The target is a TonB C-terminal domain-containing protein from the Bacteroidota/Chlorobiota group.

Target sequence: MAKSIFLLFFSFFLFSSAYSQDVLKSAEQMPEPVGGLKAFYDYISANLKYPEDAKAKKIEGRVHVTFIVEADGSLSNVQVSKGLGSGCDEEAIRLIKSAPKWSAGKQGGSPVRVEVTRPITFKL

Starting nanobody, numbered sequentially along the chain: EVQLVESGGGLVQAGGSLRLFCAASGFDFGYYEMAWLRQAPGKRREWVALIDYLGIPEYADSVKDRFTISRDNAKNTVSLQMNSLKPEDTAIYFCARETESGGLLWGQGTQVTVSS

Predicted structure:
């Protein structure tokens, strides 16, 4: 009786852990910035530090940053998927790494890990 | 409900120009990146141009220097000025809006036909 109870707990724990580790590119409910795009763009606008080299060269455009929205809403694995150079790529990564948490994506009512790509705009 | 309504398509001779318009409703337009996509017969839908909420555009290489995307946040419209049109530009053109996670939602499209 006691050994059977331990096996049931072990099986349940393993199934839960395995499912929660996958990274999806699409989910029933996609992750979103808390406060929506307005809050996200307000954060970017308030915190973006234009690289001096990019400013001097009058470089404008967007950096595409890919990251994982974790099940707890934290942002991880932050990478530039399409860069602009002249320090903009590094600044875009810094902005995402320092960003407030997002609302996690959901699949079947459960929070899941989702990969997201967002553009960060550099305009003088 | 989000709605994107394209207009301005038609038949034009090669070398000619057209201006497409997109009327947007059902969302806070000024905070969204907008785009134009196109789909030629028997081809996959492809990206043409983007314009972000600050007005910074990006273009596919095939249309760079010929097409200009613009937005009017007061009227909730996006437009695409298409110059030096080629038969290869023949397609259904779709207005699109970004989603929060980087995807796109698009409208019903408007036909552009470029005759040689």
């Amino acid at each position: 009786m006691a050994k059977s109870i331990f096996l049931l707990f072990f099986s349940f724990f393993l199934f839960s852990s395995a499912y929660s580790q996958d990274v999806l590119k699409s989910a029933e409910q996609m992750p979103e910035p808390v406060g929506g795009l307005k809050a996200f763009y307000d954060y970017i606008s308030a915190n973006l530090k234009y690289p001096e080299d990019a400013k001097a060269k009058k470089i404008e455009g967007r950096v595409h940053v890919t990251f994982i929205v974790e099940a707890d809403g934290s942002l991880s694995n932050v990478q530039v998927s399409k860069g602009l150079g002249s320090g903009c790529d590094e600044e875009a990564i810094r902005l995402i790494k320092s960003a407030p948490k997002w609302s996690a994506g959901k699949q079947g009512g459960s929070p899941v890990r989702v990969e997201v790509t967002r553009p960060i705009t550099f305009k003088l | 409900e989000v709605q994107l309504v394209e207009s301005g398509g038609g038949l034009v001779q090669a070398g000619g120009s057209l201006r497409l318009f997109c009327a947007a409703s059902g969302f806070d337009f000024g905070y969204y990146e907008m785009a134009w996509l196109r789909q030629a017969p028997g081809k996959r839908r492809e990206w043409v141009a983007l314009i972000d909420y600050l007005g910074i555009p990006e273009y596919a290489d095939s249309v760079k220097d010929r097409f200009t995307i613009s937005r009017d946040n007061a009227k909730n419209t996006v437009s695409l000025q298409m110059n030096s049109l080629k038969p290869e530009d023949t397609a259904i053109y779709f207005c699109a809006r970004e989603t929060e996670s980087g995807g796109l939602l698009w409208g019903q499209g408007t036909q552009v036909t470029v005759s040689s």

All structures and binding outcomes here are computational predictions, and none has been measured.

The first mutant carries Ile56Phe in CDR2, and the predicted effect is strongly positive. Ile56 lies against the target's Thr121 and Lys123 and makes a backbone hydrogen bond to Arg62. Phe56 gives up that bond and the Lys123 contact but covers target Glu60, Gly61, Arg62 and Thr121, suggesting that a broad ring suits this surface. This mutant becomes the incumbent, the design on which new replacements are made.

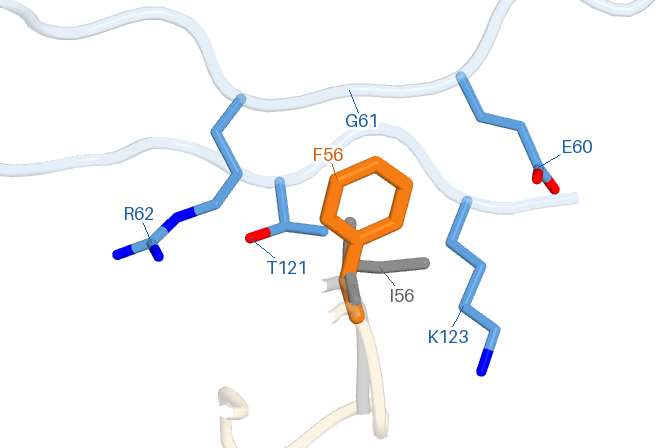
Ile56Phe, with the old side chain gray, the new one orange, and target Glu60, Gly61, Arg62, Thr121 and Lys123 blue. Dashes in these pictures mark polar contacts in a single prediction; some don't hold up in repeat predictions, and the text doesn't count them.

Tyr31Phe, Tyr53Phe and Ser101Pro together come out far behind in the prediction. In the incumbent, these positions touch target Lys38, Tyr41 and Met30, respectively. The mutant loses three hydroxyls and gains a backbone-restricting proline, but it cannot be placed reliably on the target, so the cause is unclear.

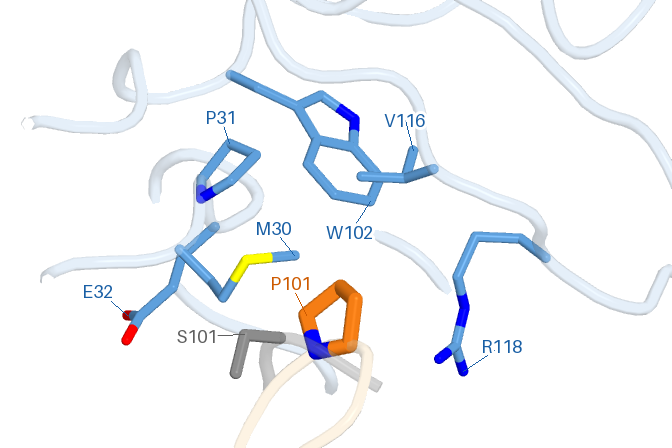
Ser101Pro near target Met30, Pro31, Glu32 and Val116.

With Tyr31Thr, Gly55Glu and Glu58Leu, the nanobody is expected to be a much weaker binder. Thr31 no longer reaches target Lys38, and Glu55 only grazes target Lys123, as glycine does. Leu58 still touches target Arg62 but cannot form glutamate's salt bridge, and the binder's Phe56 loses its contact with that arginine. Any of these losses could contribute.

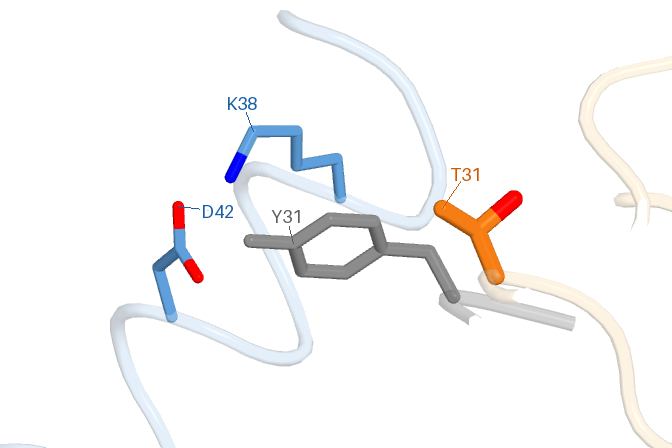
Tyr31Thr beside target Lys38 and Asp42.

The combination of Tyr31Phe, Leu50Glu and Glu100Asp is computed to be unfavorable. Phe31 stays against target Lys38, and Glu50 turns a packing contact with target Arg62 into a salt bridge. Asp100 hydrogen-bonds to the backbone of target Leu37 but brings its negative charge close to target Glu32, while the binder's Tyr32 leaves Leu37. Those costs may outweigh the new bonds.

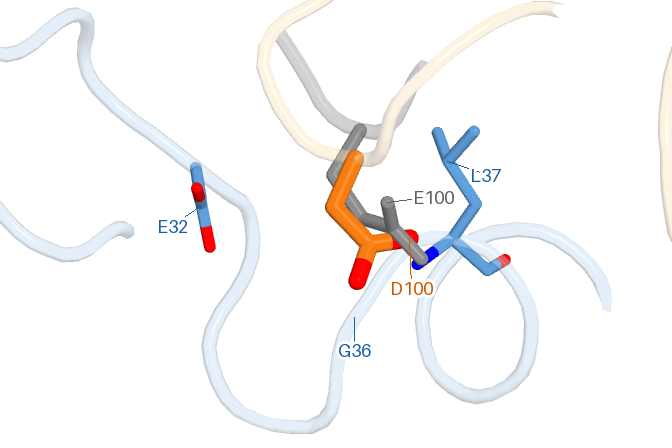
Glu100Asp with target Glu32, Gly36 and Leu37.

Glu100Ala alone, in CDR3, leaves the prediction essentially unchanged. Glutamate lies along target Glu32, Gly36 and Leu37, whereas alanine nestles against the nonpolar Pro33, Leu37 and Trp102 and makes a backbone hydrogen bond to target Arg118. However, the binder's Glu98 loses its contacts with target Leu37 and Tyr41. Gains and losses seem to cancel, and the incumbent stays.

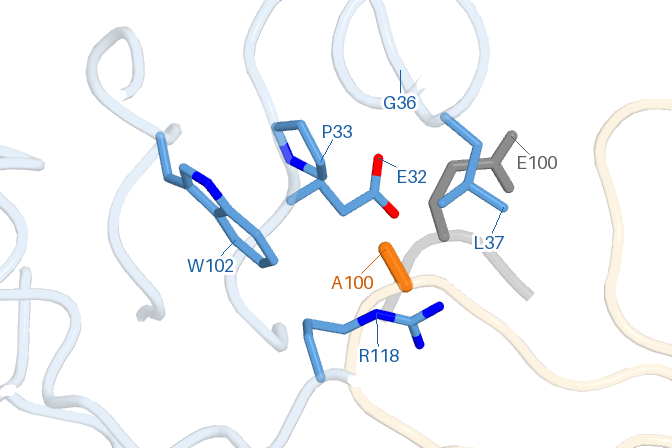
Glu100Ala among target Glu32, Pro33, Leu37, Trp102 and Arg118.

For Leu54Val, Ser101Ala and Gly102Ile, the predicted effect is strongly negative. Val54 preserves leucine's contacts with target Thr121 and Lys123. In CDR3, Ala101 only brushes target Met30, Ile102 finds no stable partner, and Glu98 again parts from target Leu37 and Tyr41. A branched residue in place of glycine may distort the loop, although this mutant does not isolate that effect.

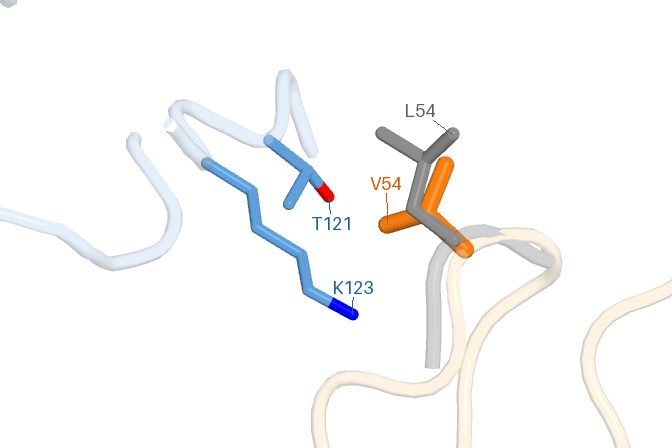
Leu54Val beside target Thr121 and Lys123.

A mutant with Tyr31Gln, Leu50Lys and Gly55Ile falls far behind in the prediction. It yields no trustworthy model of the complex. Judging from the incumbent, it removes the ring lying on target Lys38, puts a positive charge near target Arg62 and adds bulk near target Lys123, each a possible liability.

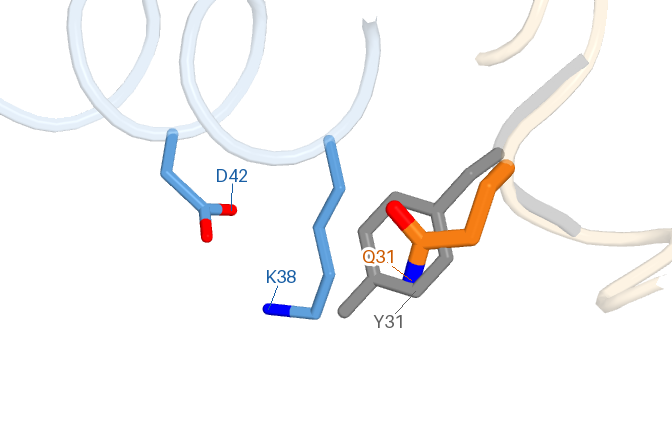
Tyr31Gln, laid onto the earlier design's pose, with target Lys38 and Asp42.

Leu50Gln, Glu58Trp and Glu100Lys are computed to be highly unfavorable together. Leu50 and Glu58 both meet target Arg62 in the incumbent, and tryptophan cannot keep the salt bridge. Lys100 might seem a natural partner for target Glu32, but the mutant's placement is too uncertain to show whether they pair.

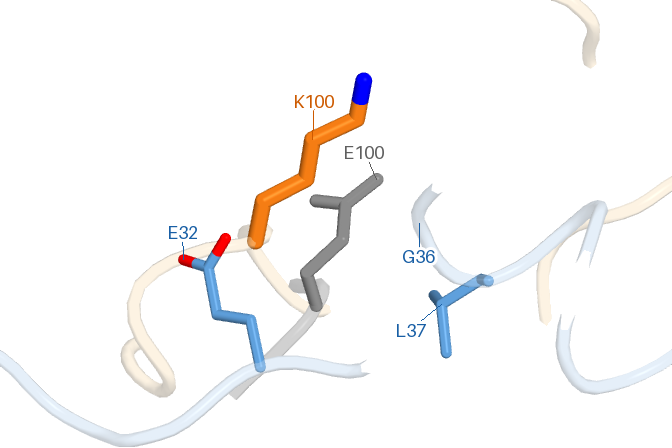
Glu100Lys, laid onto the earlier design's pose, with target Glu32, Gly36 and Leu37.

Combining Leu54Lys, Glu98Pro and Glu100Gly is expected to give a far weaker binder. Lys54 retains leucine's contacts, so suspicion falls on CDR3. There Glu98 touches target Leu37, hydrogen-bonds to Tyr41 and forms a salt bridge with Arg118, none of which proline does. Gly100 also gives up the packing along target Glu32, Gly36 and Leu37.

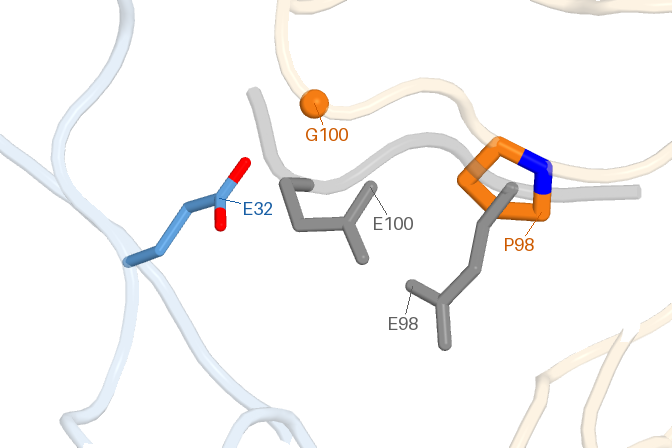
Glu100Gly and Glu98Pro near target Glu32, with the old binder laid onto the new pose.

Gly30Ser, Thr99Lys and Glu100Ala come out ahead in the prediction, and all three enter the incumbent. Ala100 sits against target Pro33 and Leu37 and bonds through its backbone to Arg118, this time with the binder's Glu98 contacts intact. The binder's Ser101 gains packing and a hydrogen bond with target Pro31. Since Glu100Ala alone is neutral, its companions presumably matter, but they scarcely touch the target and their contacts do not show how.

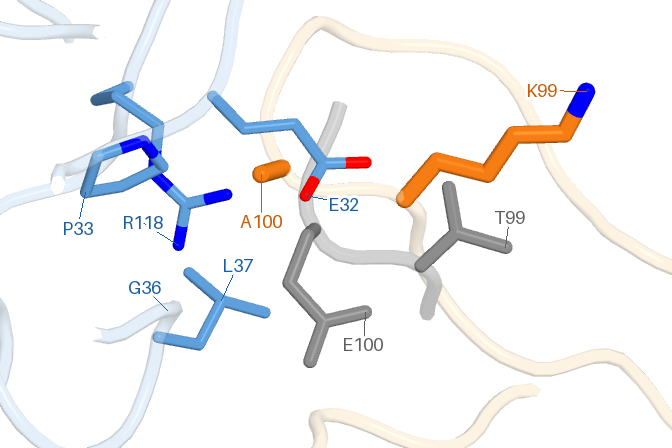
Glu100Ala and Thr99Lys with target Glu32, Pro33, Leu37 and Arg118.

On its own, Tyr53Phe in CDR2 has a large negative predicted effect. Only a hydroxyl is removed, and both rings rest against target Tyr41. The contacts do not explain the drop.

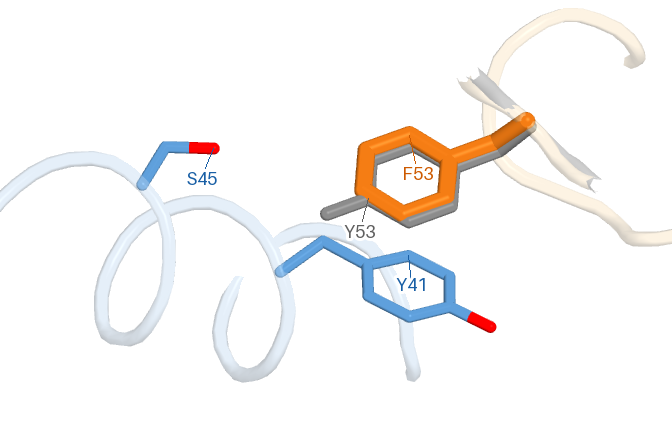
Tyr53Phe beside target Tyr41 and Ser45.

Tyr53Ile, Gly55Ala and Ser101Ala are computed to be favorable, making this mutant the incumbent. Ile53 keeps the contact with target Tyr41, so neither ring nor hydroxyl appears essential in this setting. Ala55 remains at the fringe of target Lys123, which the binder's Leu54 now lies against. Ala101 loses serine's hydrogen bond but adds target Val116 to its contacts with Met30 and Pro31. A methyl group plausibly suits that nonpolar patch, though no single replacement can take the credit.

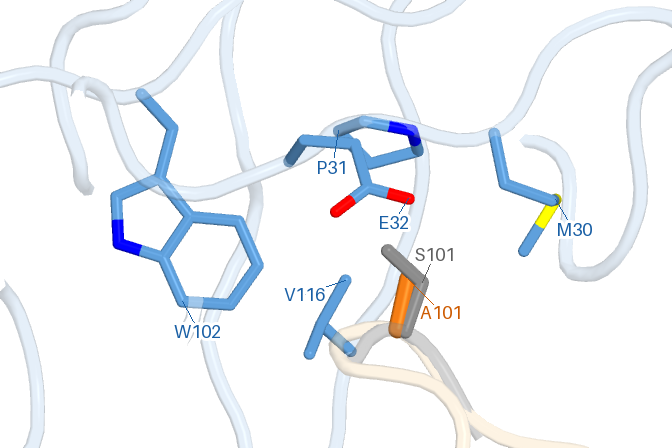
Ser101Ala among target Met30, Pro31, Trp102 and Val116.

Ala100Leu puts the design far behind in the prediction. Leucine still touches target Pro33 and Leu37 and adds Glu32, but the backbone hydrogen bond to target Arg118 disappears, as do the binder's Glu98 contacts with target Leu37 and Tyr41. Glutamate is tolerated here in earlier designs, so the trouble may be branched bulk shifting the loop, more than length.

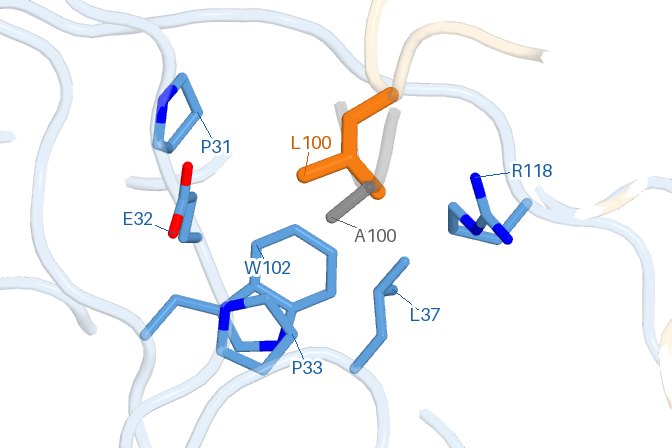
Ala100Leu with target Glu32, Pro33, Leu37 and Arg118.

The predicted effect of Asp28Glu, Leu54Tyr and Phe56His is sharply negative. Position 28 remains marginal to target Lys38, while Tyr54 loses the backbone hydrogen bond to target Lys123. His56 bonds to that lysine but abandons target Glu60, Gly61, Arg62 and Thr121, and the binder's Asp52 also lets go of Thr121. The new bond seems poor compensation for so much lost CDR2 contact.

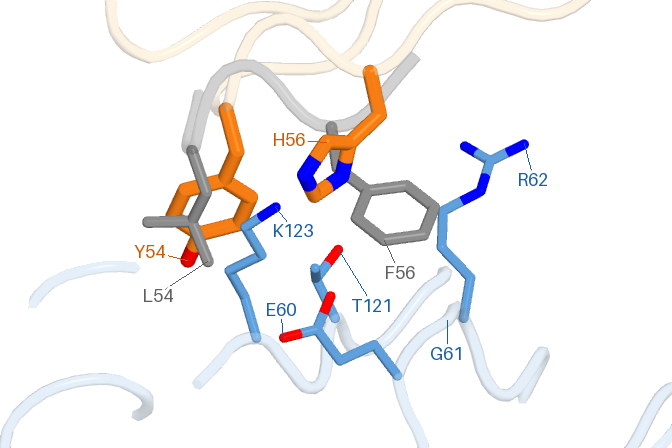
Phe56His and Leu54Tyr with target Glu60, Gly61, Arg62, Thr121 and Lys123.

Leu50Asn is computed to be roughly neutral and is not carried forward. Leucine leans on target Arg62, whereas the polar asparagine hardly reaches it, suggesting that this contact contributes little.

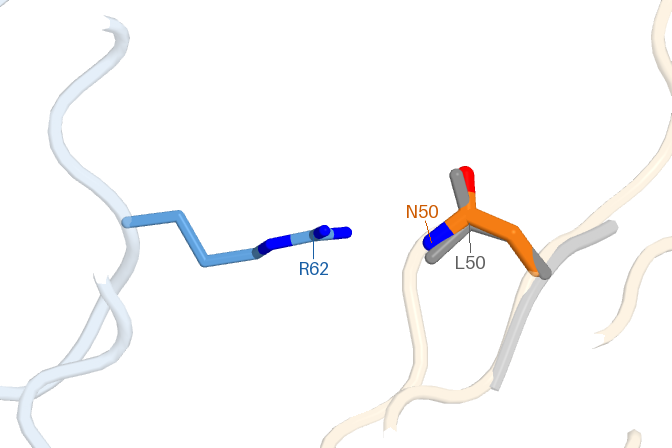
Leu50Asn beside target Arg62.

With Tyr31Met, Asp52Glu and Ile53Val, a much weaker binder is expected. Met31 and Val53 retain their contacts with target Lys38 and Tyr41, and Glu52 keeps the hydrogen bond to target Thr121 while adding a salt bridge to Arg62. Yet the binder's Leu54, Phe56 and Glu98 lose packing against target Thr121, Glu60 and Leu37, respectively. The overall fit may loosen by more than the salt bridge can repay.

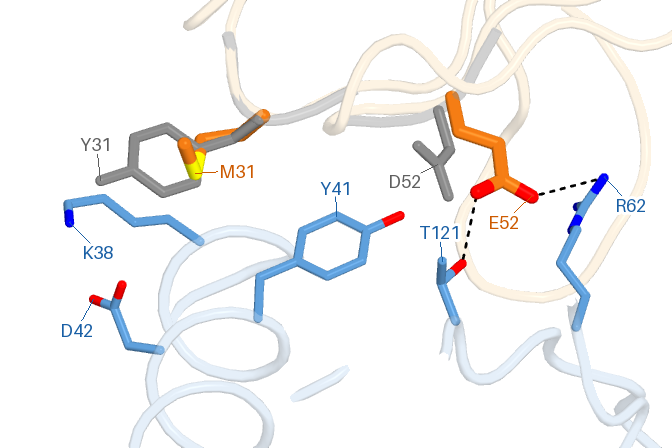
Asp52Glu and Tyr31Met with target Lys38, Tyr41, Arg62 and Thr121.

The best design overall carries Gly30Ser, Tyr53Ile, Gly55Ala, Ile56Phe, Thr99Lys, Glu100Ala and Ser101Ala. Its interface is modelled with confidence, and it comes out far ahead of the starting nanobody in the prediction.

Final sequence: EVQLVESGGGLVQAGGSLRLFCAASGFDFSYYEMAWLRQAPGKRREWVALIDILAFPEYADSVKDRFTISRDNAKNTVSLQMNSLKPEDTAIYFCAREKAAGGLLWGQGTQVTVSS

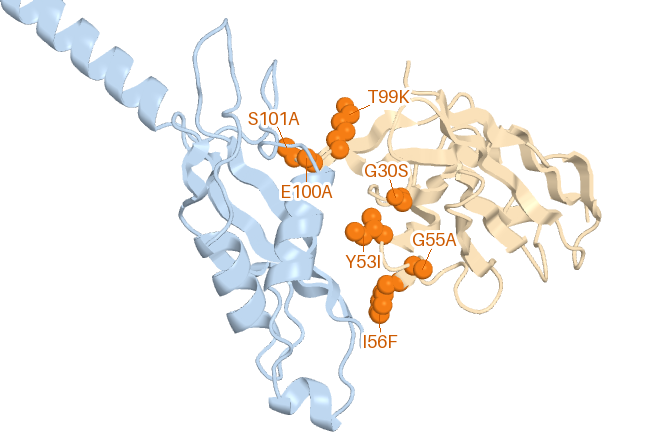
The final complex, with the target pale blue, the binder pale orange and the side chains that differ from the start as orange spheres.

Against this target, the predictions favor a broad nonpolar ring at binder position 56, covering target Glu60 to Arg62 and Thr121. Around it, they favor keeping the binder's acidic Glu33 and Glu58 paired with target Arg62, its short Asp52 bonded to target Thr121, and its Leu54 against target Thr121 and Lys123. The target's helix is met by the binder's Tyr31, Tyr32 and Ile53, which cover its Lys38, Leu37 and Tyr41. In CDR3, the preferred arrangement has Glu98 linking target Tyr41 and Arg118, with alanines at 100 and 101 fitting the nonpolar surface of target Met30, Pro31, Pro33, Leu37 and Val116.

The predictions disfavor leucine at binder position 100, phenylalanine at 53, and combinations that remove the binder's Glu58, Glu98 or Phe56. They also caution against accepting a new salt bridge or hydrogen bond at the price of surrounding packing.